Biochemist: The target is charged multivesicular body protein 1a from Plagiorchiida: MVSVVRKQKYRIQRDINALQLQNKRVTADIKKRAKDGRLDEAKILARELVNSRKAVSRLYAAGAHLDCIISELNYQATTSKLTNSIQSATSVMKSMSALMKVSP

The starting binder is a nanobody, numbered sequentially along its chain: QVQLVESGGGLVQPGGRLRLSCAASGFTDSIFKMQWYRQSPGTERELVAAIMTFSGYTDYGDSVKGRFTISRDNAKTTVYLEMNSLKPEDTATYYCSAVTEDGTYWGRGTQVTVSS

Backbone model:
Amino acid sequence: MVSVVRKQKYRIQRDINALQLQNKRVTADIKKRAKDGRLDEAKILARELVNSRKAVSRLYAAGAHLDCIISELNYQATTSKLTNSIQSATSVMKSMSALMKVSP
Amino acid sequence: QVQLVESGGGLVQPGGRLRLSCAASGFTDSIFKMQWYRQSPGTERELVAAIMTFSGYTDYGDSVKGRFTISRDNAKTTVYLEMNSLKPEDTATYYCSAVTEDGTYWGRGTQVTVSS
């Protein structure tokens, strides 16, 4: 369970890194197209950039949620609280469905 | 030769459903994100849904959240948009988009018309 959640955290970080690199390139491309008078193209790229920055913020939030899940799973493993194991696993799976791709 | 080919558009009644597909081919660089945008005449192009390549994390525009679902088939580099509870306001040209290291690529779009 913890290893699966950690792997998803790494995948989220890879997405963040890729988007941030692309955002820098899109920013430069917007400036070039605006300088060249291609304002309609620059507006489309600007909208994409705004949406991409929002996605980065949401991915950071998803990563923080996974950190909380990892901390809870480590706490349960350390304390050996068997009575909550089934309920905790169900709650983790629901949270992971919202934050991770776990279906085929 | 890079291609994005949308399919599945058409005419549907309000409350109906459609499934759009976008097949990506010819990409030599990794695709970081695949997404759907839409545009109606007289409006600006707006984000409908996006899916991140590494995590599979999905994001949706506010007006379609809960009604539309984006998914993908990694084996065929195909992305889907399941559109449920369609409204006349969903009438638009839907564009598939792939974001790569070299830039953002767009398909030519598929028309979705929701009318009684």
């Amino acid at each position: 369970m913890v290893s699966v959640v950690r792997k998803q955290k790494y995948r989220i970080q890879r997405d963040i890194n890729a988007l941030q690199l692309q955002n820098k390139r899109v920013t430069a491309d917007i400036k070039k197209r605006a300088k060249d008078g291609r304002l309609d193209e620059a507006k489309i790229l600007a909208r994409e950039l705004v949406n991409s920055r929002k996605a980065v913020s949401r991915l950071y939030a998803a990563g923080a949620h996974l950190d909380c899940i990892i901390s809870e799973l480590n706490y349960q493993a350390t304390t050996s609280k068997l009575t909550n194991s089934i309920q905790s696993a169900t709650s983790v799976m629901k949270s992971m469905s919202a934050l991770m791709k776990v279906s085929p | 030769q890079v291609q994005l080919v949308e399919s599945g558009g058409g005419l549907v009644q309000p409350g109906g459903r459609l499934r759009l597909s976008c097949a990506a081919s010819g990409f030599t660089d990794s695709i970081f994100k695949m997404q759907w945008y839409r545009q109606s005449p007289g409006t600006e192009r707006e984000l409908v849904a996006a899916i991140m390549t590494f995590s599979g994390y999905t994001d949706y525009g506010d007006s379609v959240k809960g009604r539309f679902t984006i998914s993908r088939d990694n084996a065929k580099t195909t992305v889907y948009l399941e559109m449920n509870s369609l409204k006349p306001e969903d009438t638009a040209t839907y564009y598939c988009s792939a974001v790569t290291e070299d830039g953002t690529y767009w398909g030519r779009g598929t028309q979705v018309t929701v009318s009684s």

All structures and binding effects here are computed, not measured.

What does Y57M do in the binder's CDR2?

Structural biologist: Predicted binding is improved, and this mutant becomes the parent. Tyrosine packs against target R58 and L59, and so does methionine. The partners don't explain the gain, though a flexible nonpolar chain may fit them better than a ring.

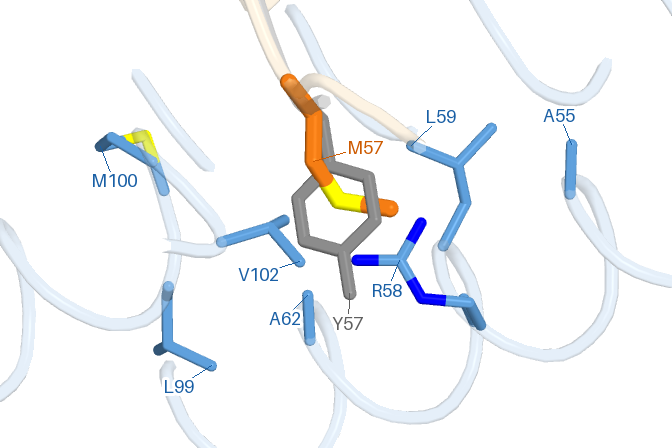
Y57M near target R58 and L59, with the old side chain gray, the new one orange and target residues blue. The close-ups each come from a single predicted structure, whose polar contacts are dashed; the text follows the consensus of the predictions, so the two can differ.

Biochemist: And M52N with T58H, also in CDR2?

Structural biologist: That mutant ranks far lower, with no reliable pose. In the parent, M52 rests on target D15, L19 and L59, while T58 hydrogen-bonds through its backbone to target R58 and also bonds to the target K101 backbone. Polar asparagine may suit the leucines poorly, but either mutation could be responsible.

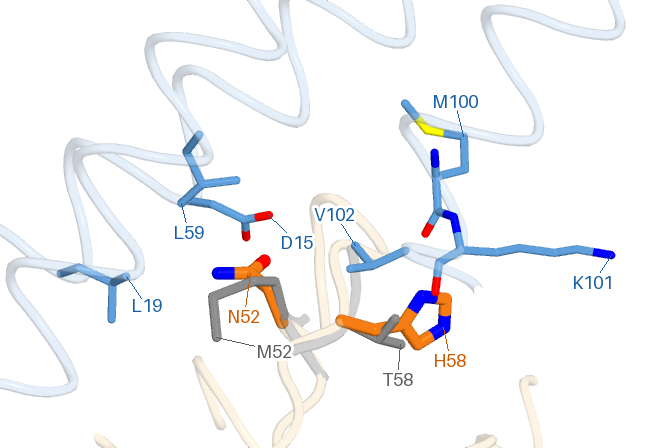
M52N and T58H overlaid on the parent's pose, near target D15, L19, L59 and K101.

Biochemist: What about F54D and G56A in that loop?

Structural biologist: Predicted binding is sharply reduced, and the placement is uncertain. Binder F54 lies against target R11, R14 and D15, with a backbone hydrogen bond to D15; G56 only grazes target D15 and M100. Aspartate removes the ring and may repel D15, while alanine could strain the loop.

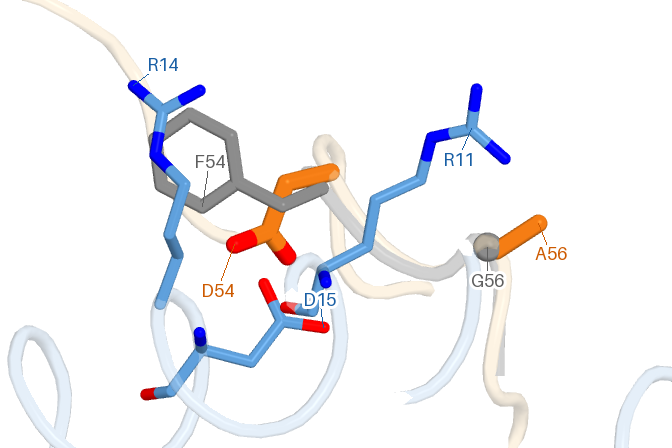
F54D and G56A overlaid on the parent's pose, near target R11, R14 and D15.

Biochemist: Suppose F54R comes with F32K in CDR1?

Structural biologist: The pair is expected to hurt badly, and no dependable pose emerges. Binder F32 loses the ring that touches target A18, and F54 trades its ring for a positive charge beside target R11 and R14. Repulsion and lost packing are both plausible.

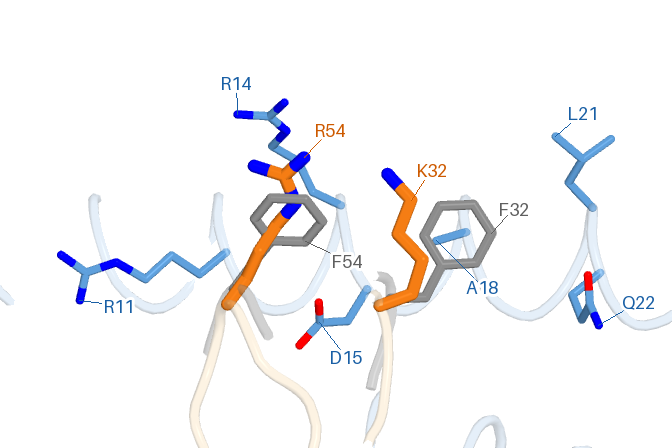
F54R and F32K near target R11, R14, D15 and A18.

Biochemist: How about S55A in CDR2 with T104L in CDR3?

Structural biologist: It ranks much lower, without a trustworthy pose. Binder S55 nestles against target R11 and I12, makes backbone hydrogen bonds to Q8 and D15, and bonds to D15 through its hydroxyl. Binder T104 touches and hydrogen-bonds to target E48. Both hydroxyls go, so I can't separate their effects.

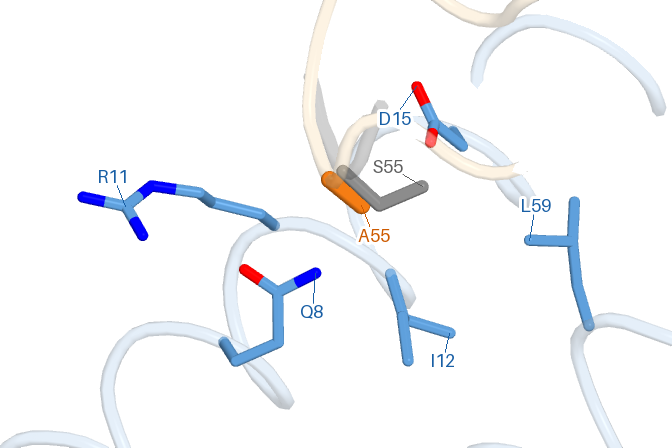
S55A overlaid on the parent's pose, near target Q8, R11, I12 and D15.

Biochemist: And K33T in CDR1 with M57V?

Structural biologist: Predicted binding is greatly reduced, with the pose unresolved. Binder K33 leans on target L19, and M57 on target R58 and L59. The shorter, branched replacements may not reach those partners.

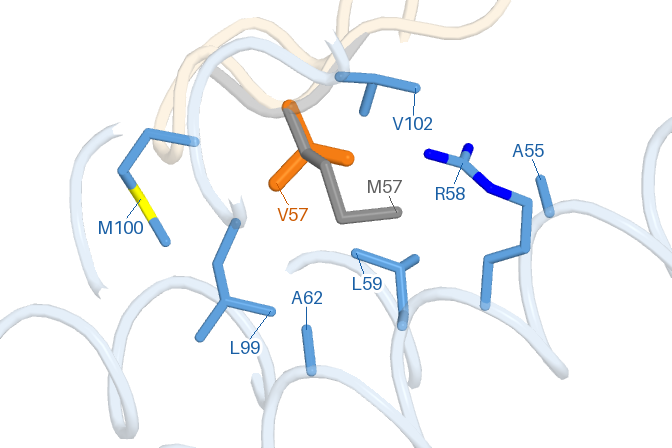
M57V overlaid on the parent's pose, near target R58 and L59.

Biochemist: What does S55D do alone?

Structural biologist: It ranks far lower and cannot be placed with confidence. Where the binder's serine hydrogen-bonds to target D15, aspartate would bring like charges together, probably in a cramped space.

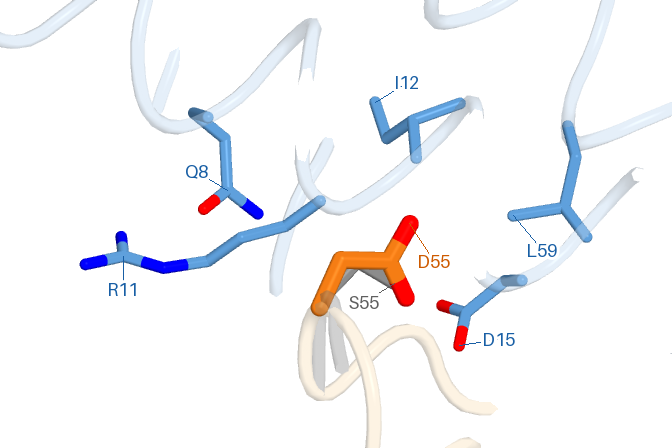
S55D overlaid on the parent's pose, near target Q8, R11, I12 and D15.

Biochemist: How does F32M with T58L fare?

Structural biologist: Predicted binding is essentially unchanged, so the parent stays. Methionine keeps the contact with target A18. Leucine retains the backbone bond to target R58, replaces the hydrogen bond to target K101 with packing, and adds a backbone bond to target M100. Binder K33 loses touch with target L19. Gains and losses may cancel.

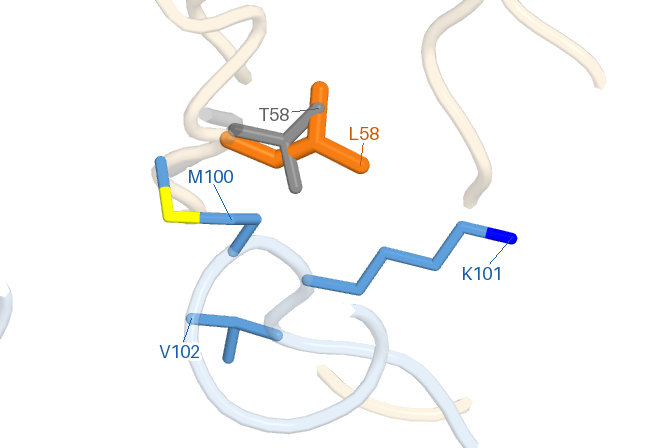
T58L near target M100, K101 and V102.

Biochemist: What about T53S and D59Q in CDR2?

Structural biologist: This mutant ranks higher and becomes the parent. Binder position 53 just brushes target D15 either way. Position 59 gives up a salt bridge with target R58, but glutamine hydrogen-bonds to the target N51 backbone and packs on A55. Binder framework R45 also gains a backbone bond to target R47. Glutamine's longer reach may help, though its effect isn't isolated.

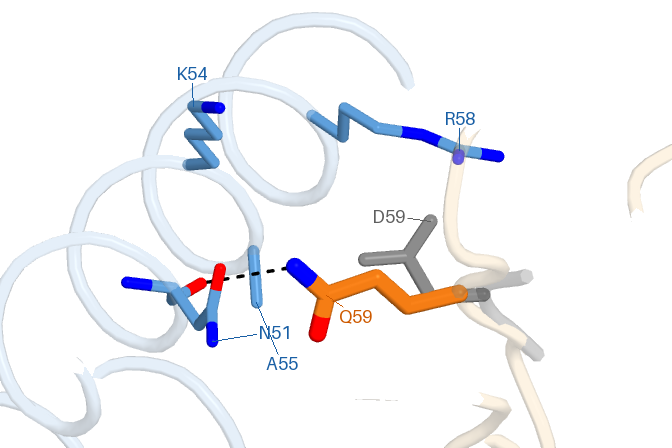
D59Q near target N51, K54, A55 and R58.

Biochemist: And T104Q by itself?

Structural biologist: It is expected to hurt considerably, leaving no reliable pose. The binder's threonine touches and hydrogen-bonds to target E48. Glutamine can donate hydrogen bonds too, so the loss isn't easily explained; its long polar chain may fit poorly.

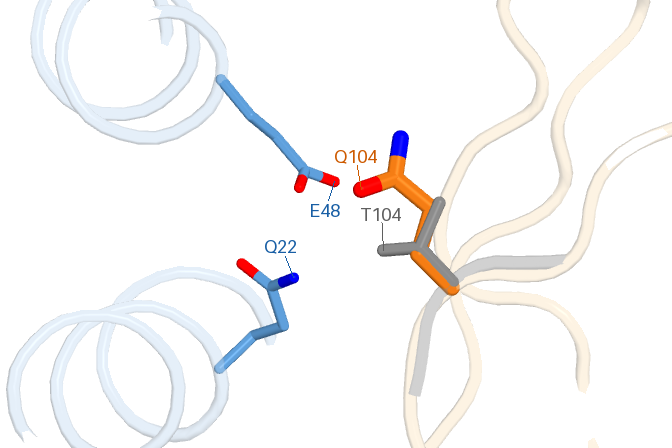
T104Q overlaid on the parent's pose, near target Q22 and E48.

Biochemist: What happens with K33V and M57V?

Structural biologist: The mutant ranks far lower, its placement doubtful. In this parent, M57 reaches target I12, L59 and A62, and K33 meets target L19. Short valines may leave gaps, but M57V again comes with a K33 mutation, so neither takes the blame alone.

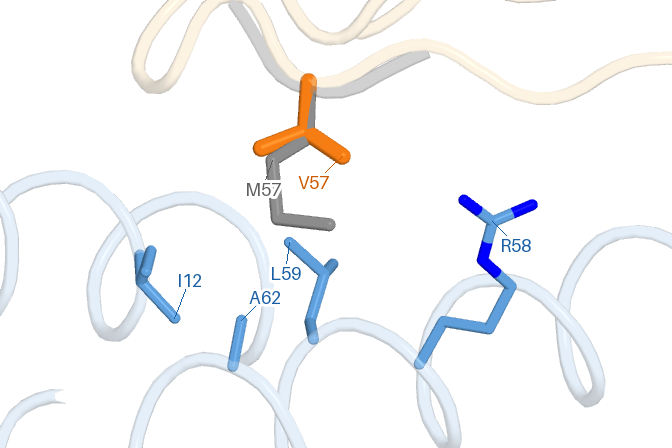
M57V overlaid on the parent's pose, near target I12, R58, L59 and A62.

Biochemist: And F54L with Q59V?

Structural biologist: Predicted binding is strongly reduced. Leucine keeps the packing on target R11 and R14 and the backbone bond to D15, but no longer packs on D15. Valine still touches target A55 but loses the bond to the N51 backbone. Either loss could matter.

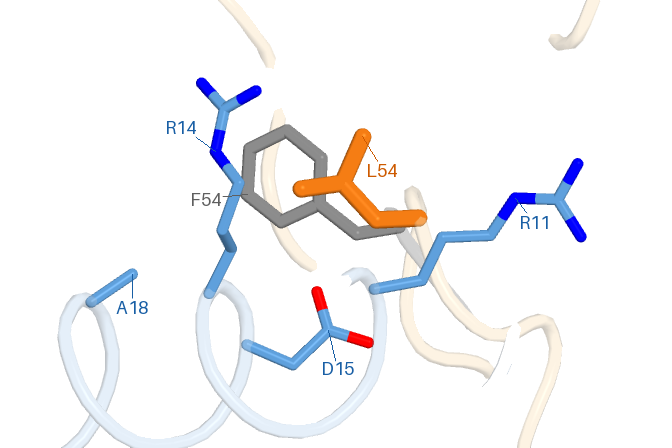
F54L near target R11, R14, D15 and A18.

Biochemist: How about S55L with D102A in CDR3?

Structural biologist: Together they are expected to hurt severely, and no convincing pose appears. Binder D102 scarcely meets target R25, whereas S55 is closely engaged. I suspect leucine, which is bulky and lacks the hydroxyl for target D15, though alanine also removes a charge near R25.

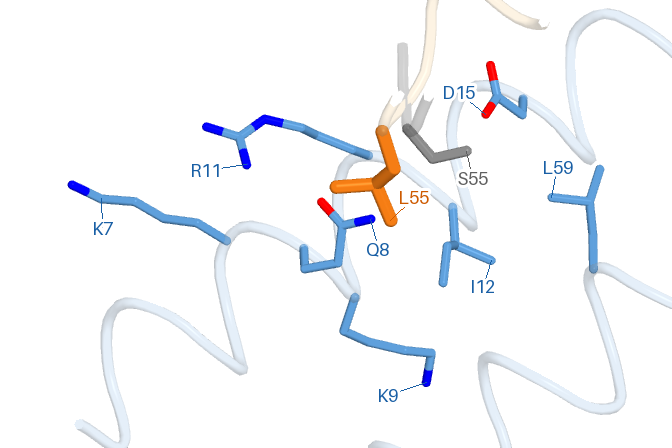
S55L overlaid on the parent's pose, near target Q8, R11, I12 and D15.

Biochemist: What does S55N do?

Structural biologist: It ranks much lower, again with an uncertain pose. Asparagine is neutral and can hydrogen-bond, so polarity alone seems insufficient. The site among target Q8, R11, I12 and D15 probably needs both serine's small size and its hydroxyl.

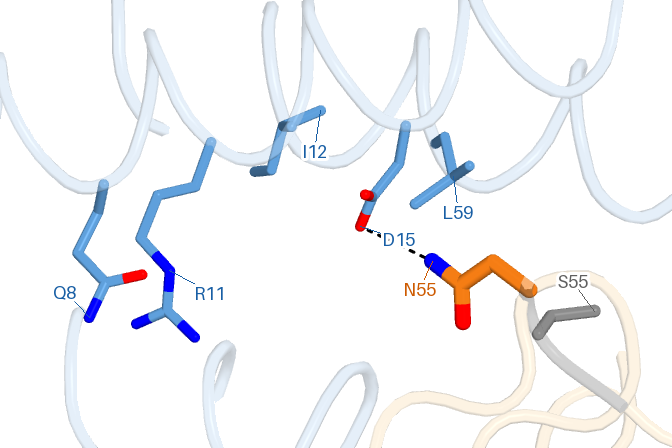
S55N near target Q8, R11, I12 and D15.

Biochemist: And K33I with E101Y in CDR3?

Structural biologist: Predicted binding is heavily reduced, with no dependable pose. Binder E101 makes a salt bridge and a backbone hydrogen bond with target R25, and tyrosine cannot supply that charge. Isoleucine also replaces the lysine lying on target L19, so the cause stays open.

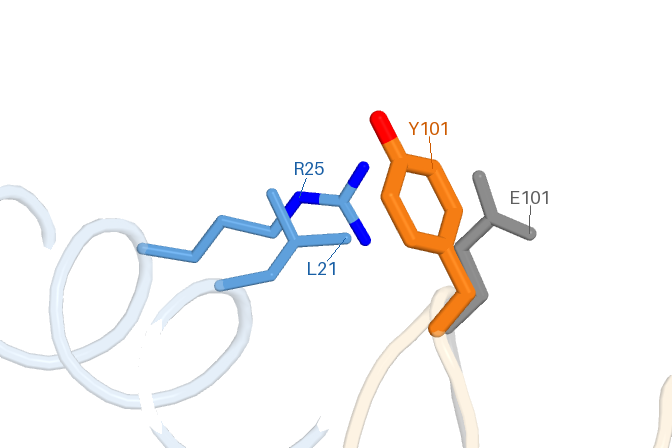
E101Y overlaid on the parent's pose, near target L21 and R25.

Biochemist: What about S53T with T104L?

Structural biologist: Predicted binding is improved, and both are kept. Position 53 returns to threonine, still only skimming target D15. Leucine packs on target E48 without threonine's hydrogen bond, while E48 gains a salt bridge with binder K33 and hydrogen bonds with binder Q35 and Y37. Leucine may free E48 for those partners. This also points to S55A as the earlier problem when paired with T104L, although the parent differs.

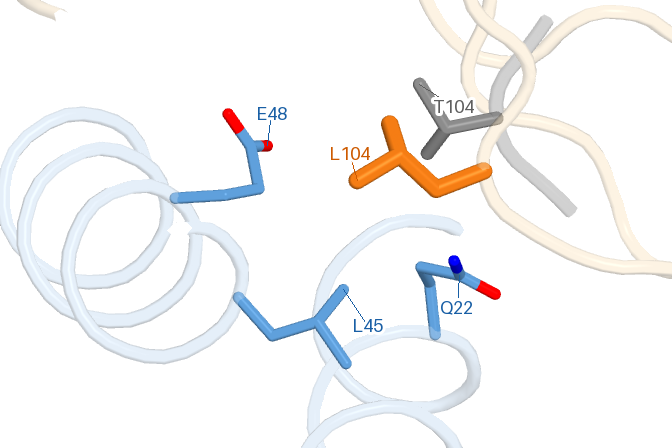
T104L near target Q22, L45 and E48.

Biochemist: Which design ranks highest overall?

Structural biologist: That last mutant, which carries Y57M, D59Q and T104L. It ranks far higher than the start, with a confidently predicted interface: QVQLVESGGGLVQPGGRLRLSCAASGFTDSIFKMQWYRQSPGTERELVAAIMTFSGMTQYGDSVKGRFTISRDNAKTTVYLEMNSLKPEDTATYYCSAVTEDGLYWGRGTQVTVSS

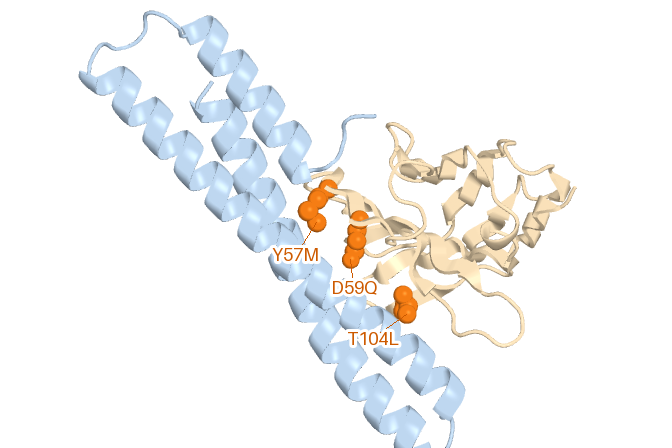
The final complex, with the target pale blue, the binder pale orange and side chains differing from the start as orange spheres.

Biochemist: So what does this target want from a binder?

Structural biologist: The predictions favor a CDR2 fitted closely to its helices. That means a small hydroxyl at binder 55 for target D15, an aromatic ring at 54 against target R11 and R14, and flexible nonpolar methionines at 52 and 57. Glutamine at 59 reaches the target N51 backbone.

Around target E48, they favor binder L104 for packing, with K33, Q35 and Y37 as polar partners. Binder framework E44 pairs with target R47, and binder E101 holds target R25 through its backbone in the final model. Binder positions 32, 53 and 58 appear more tolerant.

The clearest things to avoid are aspartate or asparagine at binder 55 and glutamine at 104. Replacing F54, K33, M52 or E101, or putting valine at 57, also looks risky, though that evidence comes only from paired mutations.